Mutations at a minibinder interface with a rhodanese-like protein

A helical histidine stood out in the binding site, lying beside hydrophobic side chains on an otherwise heavily charged surface. The target was a rhodanese-like domain-containing protein from Jeotgalicoccus, and the partner was a 94-residue minibinder. All structures and effects described here were computed by prediction, not measured, and real binding may differ.

Target sequence: MDININEINTVLGKDGKVVIDVRETEELKETGFIPGAVHYPLSTFNLDELTLDKSKEYYLVCKSGGRSKRVQDHMLLHGYNANNIEGGMSEYHGVRSYF

Starting binder sequence: MDSAFEKFLREFLEKNAGKMSLKELRDSLLDIFGIVMVIYTSMKVALEASEKSGKLGKEKFEELKKKTEEMKKFYLEFKDYLKKMEEVIRKLNQ

Co-folded model of the target and the binder:
Amino acid sequence: MDININEINTVLGKDGKVVIDVRETEELKETGFIPGAVHYPLSTFNLDELTLDKSKEYYLVCKSGGRSKRVQDHMLLHGYNANNIEGGMSEYHGVRSYF
Amino acid sequence: MDSAFEKFLREFLEKNAGKMSLKELRDSLLDIFGIVMVIYTSMKVALEASEKSGKLGKEKFEELKKKTEEMKKFYLEFKDYLKKMEEVIRKLNQ
Repeated sequence: MDININEINTVLGKDGKVVIDVRETEELKETGFIPGAVHYPLSTFNLDELTLDKSKEYYLVCKSGGRSKRVQDHMLLHGYNANNIEGGMSEYHGVRSYF
Repeated sequence: MDSAFEKFLREFLEKNAGKMSLKELRDSLLDIFGIVMVIYTSMKVALEASEKSGKLGKEKFEELKKKTEEMKKFYLEFKDYLKKMEEVIRKLNQ
């Protein structure tokens, strides 16, 4: 199911659903981030060493949707329920937190 | 003697460094890294499945294993470079 970045509140904070921002830390500082999203930078993302809960639905966010699609592919190969959020922070109009 | 990643990085920077800001270079390299991550993961999954099933001949299995190890090295060197690049950007933002 395709969800646009500006529909993120349909999954954010919902039971059994986790939003992951895969942008690098400095990108979050530059633009702010979605409050309630879990931060896992792409450069450090390693499912061989992660013990993420496979019973959950993951929703992946990046700047424009490309990097998050690659993380989705990676997670699907490891048996996770992973969904890519269309668009990205560059198209996001909702509430942001800042460092 | 350059590794495969070092050769890729030199060529990438020769083409792009005078045309892109540091943050634009980071964004472009992260896009490429995402693709590399999926390639490596796919090769690793294929190698594990082949080992379990035994369907590949010995020669093809060893070839896949060798190429997977080469891709792992490329992936890890790329990952390490991105960590260094993030640190440089962090210092510039201070």

That histidine, target H74, accepted or donated a hydrogen bond with binder T41. The binder's second helix ran past it and target L42, R70 and V71, while the third helix reached the acidic target residues E24 and E26. Each mutant was made from, and compared with, the best design up to that point, called the baseline.

1. Introducing G to Q at position 34 and L to W at position 82 was predicted to lower binding sharply. Binder G34, on helix 2, had grazed target L42 and R70, and binder L82, on helix 3, had grazed target S43. The mutant could not be placed on the target with confidence. Either larger side chain may have obstructed docking.

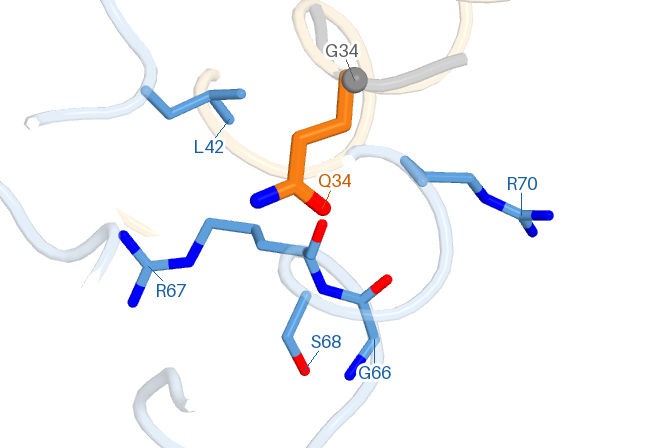
G to Q at position 34, overlaid on the earlier pose near target L42, R67 and R70, with the old side chain gray, the new one orange and target residues blue. Here and below, any dashes link polar atoms that lie close in one sampled model; the text counts only contacts that most of the models share.

2. D to E at position 31 with R to Y at position 90 appeared highly detrimental to predicted binding. The glutamate, like the aspartate, only brushed target R67, now also skimming G66, and the tyrosine rested against target E26 as the arginine had. Losing a positive charge beside E26 may have mattered, but the contacts gave no clear explanation.

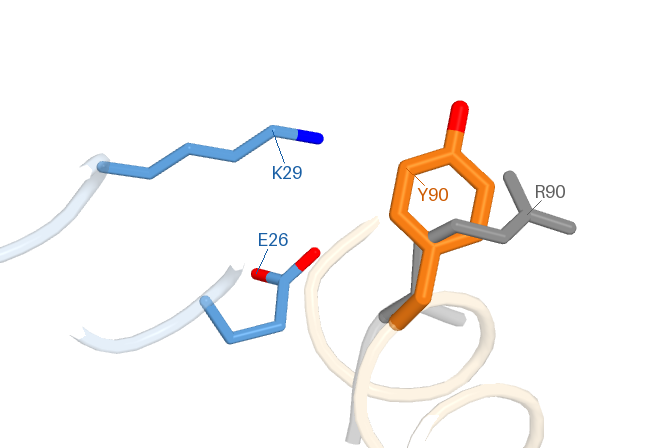
R to Y at position 90, with target E26 and K29.

3. When it came to S to R at position 42, modelled binding got much better. The serine, on helix 2, had just reached target L77, and the arginine lightly touched both L77 and D73. Elsewhere, binder Y40 and K72 gained polar contacts with target D48, and binder F33 met target S43. A positive charge near D73 plausibly helped, although such light contact hardly explained so large a gain. This mutant became the baseline.

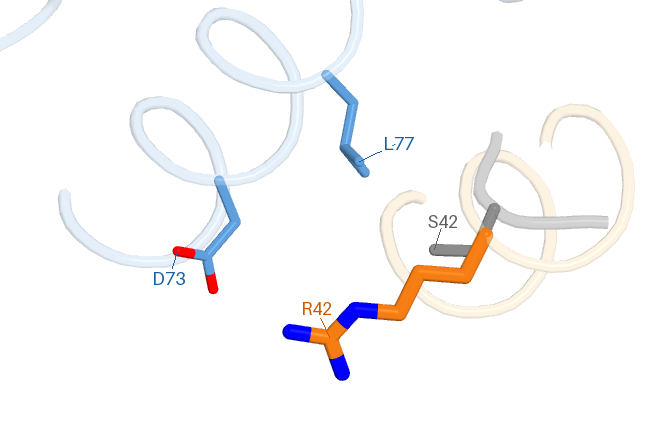
S to R at position 42, with target D73 and L77.

4. For D to E at position 27 with R to E at position 90, the predicted outcome was a large loss of affinity. Position 27 kept its salt bridge to target K63. Binder E90 formed one with target K29 but put a negative charge next to target E26. Repulsion there was a plausible cause, though the two mutations were not separated.

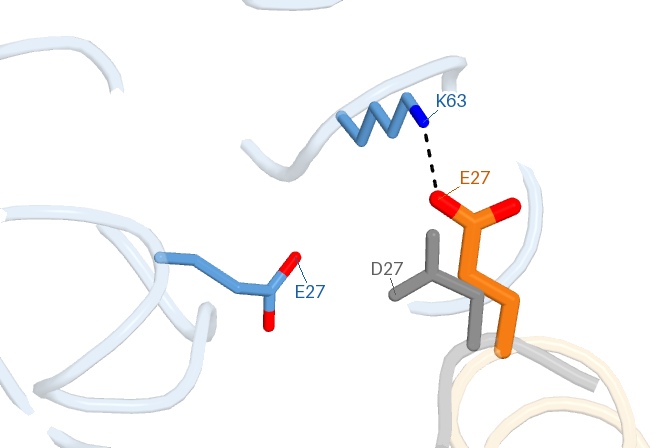
D to E at position 27, with target E27 and K63.

5. Introducing G to L at position 34 was expected to weaken binding greatly. As with glutamine at this position, no reliable pose emerged, and this time there was no second mutation. The glycine probably let helix 2 lie close to target L42 and R70, leaving too little room for either larger residue.

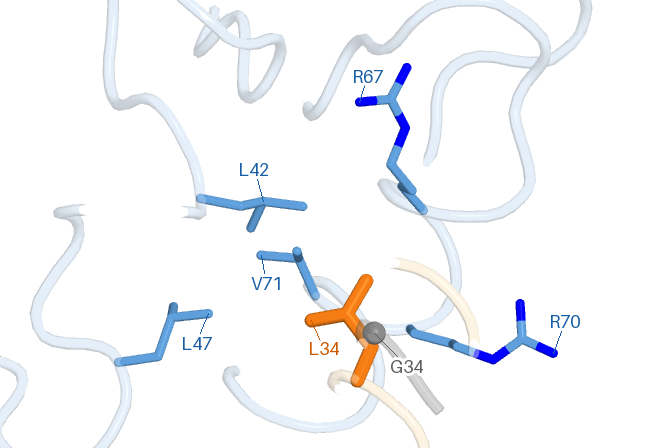
G to L at position 34, with target L42, L47, R67, R70 and V71.

6. V to S at position 45 appeared detrimental to computed binding. The valine, on helix 2, had lightly touched target L77, whereas the serine made no lasting contact, and binder F33 lost target S43. The smaller, polar side chain probably gave up useful nonpolar cover for the leucine.

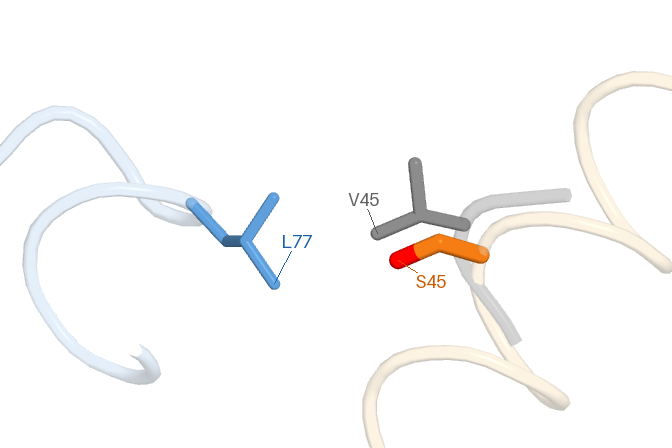
V to S at position 45, with target L77.

7. With V to Y at position 38 and L to V at position 82, predicted binding got better. The tyrosine lay against target R70 and D73, as the valine had, presumably offering more surface. Binder V82 met target E24 and S43, where the leucine had made no consistent contact in the baseline. Binder M37 gained target L47 and R70 but lost H74. Neither mutation could be credited alone, and both were carried forward.

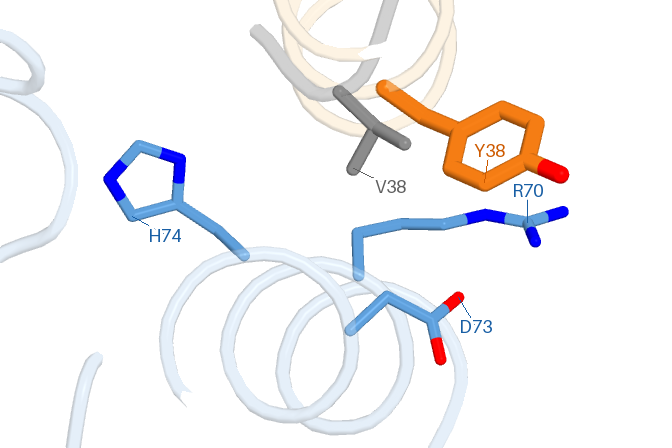
V to Y at position 38, with target R70, D73 and H74.

8. For K to L at position 23, E to H at position 86 and N to Y at position 93, the predicted outcome was a loss of affinity. Binder K23 had formed a salt bridge with target E30, binder E86 had hydrogen-bonded to the backbone of target T25 and E26, and binder N93 had hydrogen-bonded to target E26 and E30. All these bonds disappeared, which probably outweighed any relief from removing an acid beside target E24.

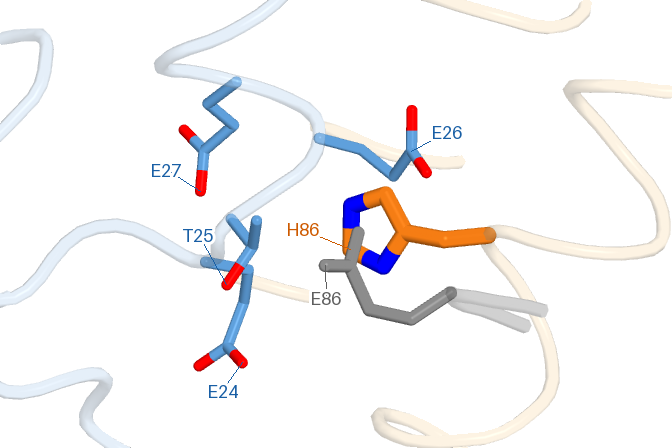
E to H at position 86, with target E24, T25, E26 and E27.

9. Introducing I to E at position 39, T to S at position 41 and K to V at position 79 was predicted to raise binding. Position 39 made no persistent target contact in either form, and the serine kept the hydrogen bond to target H74. Binder V79 gave up the lysine's hydrogen bond to the target F45 backbone and only grazed S43. Binder M37 and Y38 now both rested on H74, suggesting a closer fit, though its source was uncertain. All three mutations entered the baseline.

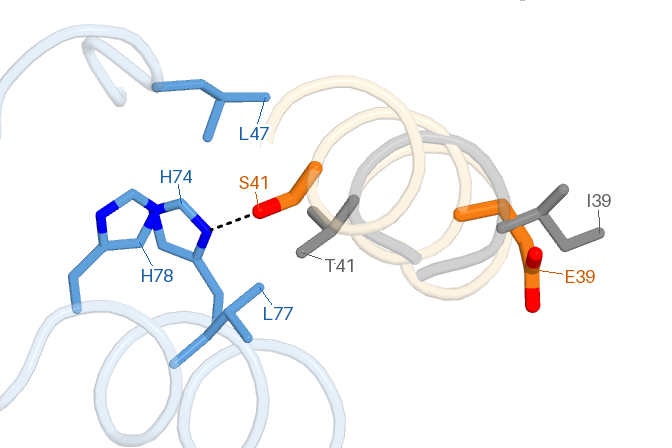
T to S at position 41 and I to E at position 39, with target L47, H74, L77 and H78.

10. I to T at position 89 appeared inconsequential for predicted binding. Both branched side chains leaned on target E26 from helix 3, so this contact seemed not to need the larger hydrophobic group. Binder K23 lost its salt bridge to target E30 without an evident net cost. The baseline was kept.

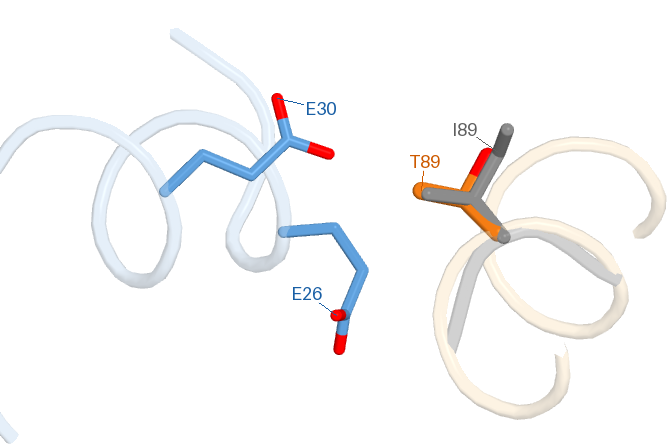
I to T at position 89, with target E26 and E30.

11. When it came to F to L at position 33, Y to D at position 38 and E to R at position 86, modelled binding got much worse. The leucine kept target L42 but lost S43. The aspartate paired with target R70, but sat near the like charge of D73 and no longer reached H74. The arginine paired with target E24 but lacked the glutamate's backbone hydrogen bonds. The new salt bridges apparently could not make up for the lost packing and bonds.

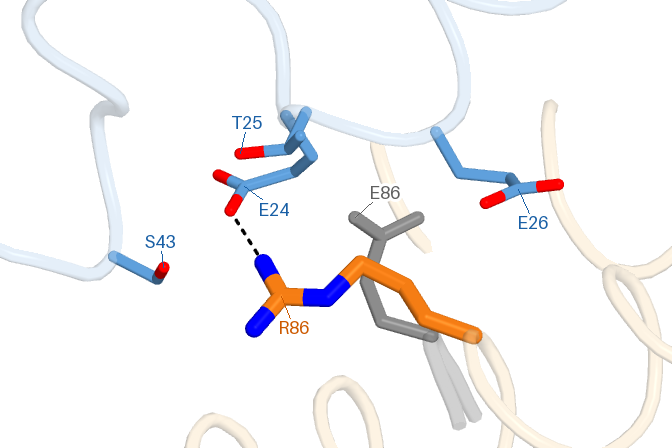
E to R at position 86, with target E24, T25, E26 and S43.

12. For M to I at position 37, R to Y at position 42 and R to W at position 90, the predicted outcome was a large loss of affinity. The methionine had spanned target L42, L47, R70, V71 and H74, whereas the shorter isoleucine reached only the leucines. The aromatic replacements kept the arginines' contacts with target L77 and E26 but removed positive charge near acidic residues. Either effect could have contributed.

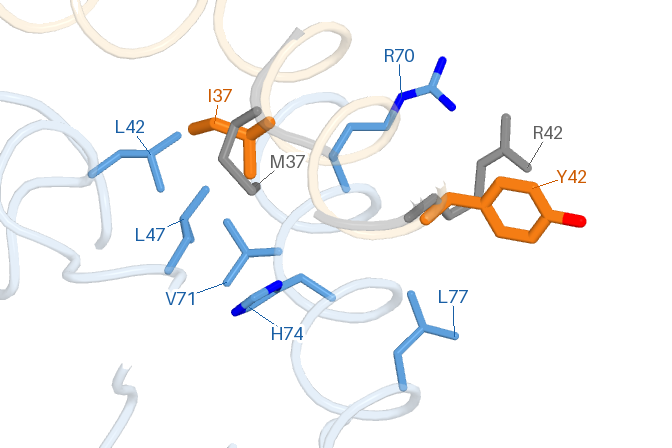
M to I at position 37 and R to Y at position 42, with target L42, L47, R70, V71, H74 and L77.

13. Introducing Y to M at position 38 was expected to leave binding essentially intact. The methionine covered target R70, D73 and H74 just as the tyrosine had, and binder R42 gained a salt bridge to target D73. A large, uncharged side chain thus seemed sufficient, aromatic or not. The baseline retained tyrosine.

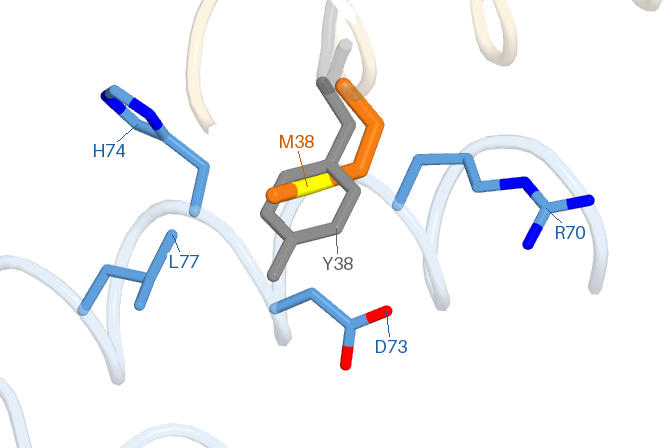
Y to M at position 38, with target R70, D73, H74 and L77.

14. D to Q at position 31 with I to R at position 89 appeared highly detrimental to computed binding. Binder D31 had skimmed target R67, and binder I89 had rested on target E26. The mutant gave no trustworthy pose, and those modest earlier contacts did not reveal why.

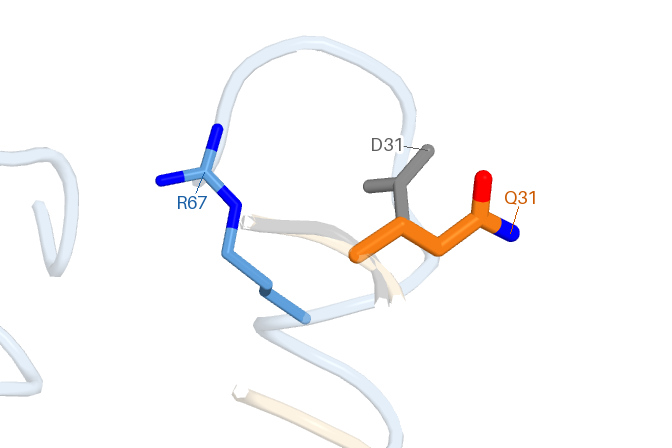
D to Q at position 31, overlaid on the earlier pose, with target R67.

15. With R to Q at position 26 and M to F at position 37, predicted binding got worse. The glutamine lost the arginine's salt bridge to target E30. The phenylalanine kept most of the methionine's partners, exchanging target R70 for F45. The decline could have reflected the missing charge, a poorer fit of the rigid ring, or both.

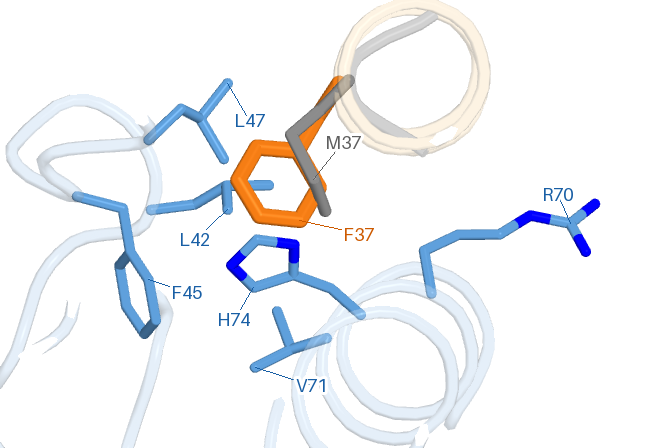
M to F at position 37, with target L42, F45, L47, R70, V71 and H74.

16. For R to Y at position 26 with M to N at position 37, the predicted outcome was a large loss of affinity. The salt bridge to target E30 again vanished, and the tyrosine only grazed target E24. The asparagine merely brushed target L42, F45, L47 and H74, so a short polar side chain probably left this hydrophobic pocket poorly filled.

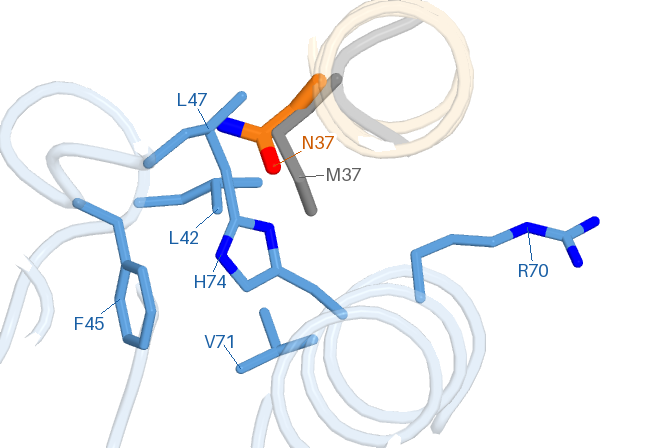
M to N at position 37, with target L42, F45, L47, R70, V71 and H74.

17. Introducing V to T at position 45 was predicted to leave binding about the same. The threonine lay against target L77 as the valine did. Unlike serine, it retained a branch and a methyl group, which probably preserved the contact. The baseline did not change.

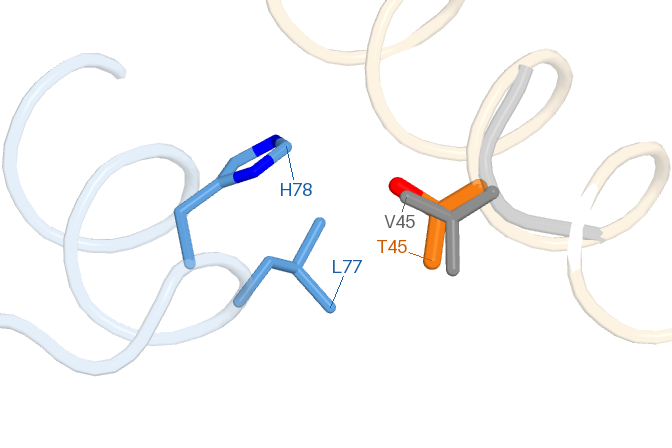
V to T at position 45, with target L77 and H78.

The best design overall was mutant 9, with a confidently modelled interface and predicted binding far better than the start. It carried S to R at position 42, V to Y at position 38, L to V at position 82, I to E at position 39, T to S at position 41 and K to V at position 79.

Final binder sequence: MDSAFEKFLREFLEKNAGKMSLKELRDSLLDIFGIVMYEYSRMKVALEASEKSGKLGKEKFEELKKKTEEMKKFYLEFVDYVKKMEEVIRKLNQ

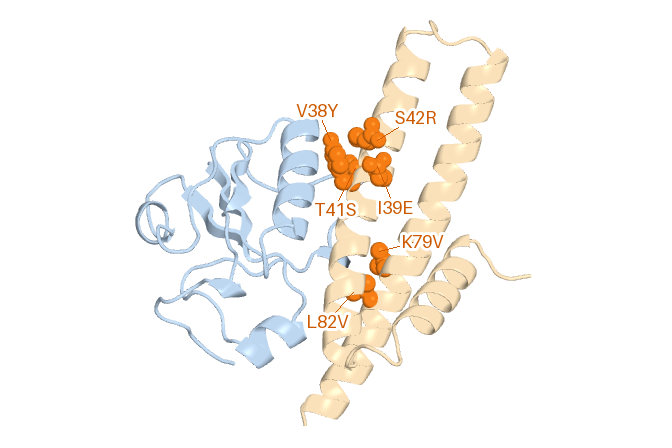
The final complex, with the target pale blue, the binder pale orange and side chains that differ from the start as orange spheres.

For this target, the predictions favored a closely seated helix 2. Its core comprised glycine at binder position 34, a long, flexible methionine at 37 filling the target pocket between L42, L47, V71 and H74, and a large uncharged residue at 38 over target R70 and D73. They also favored a small hydroxyl residue at 41 bonded to target H74, arginine at 42 near target D73, and valine or threonine at 45 against target L77.

Around the acidic target patch of E24, E26 and E30, the preferred designs kept basic residues at binder positions 23, 26 and 90, glutamate at 86 for backbone hydrogen bonds, and asparagine at 93. These preferences, like that for methionine at 37, rested on combined mutations and were less certain. The clearest things to avoid were bulk at position 34 and serine at 45. The predictions also disfavored mutants that shortened residue 37, added acids beside target E26 or D73, or traded established packing and hydrogen bonds for new salt bridges.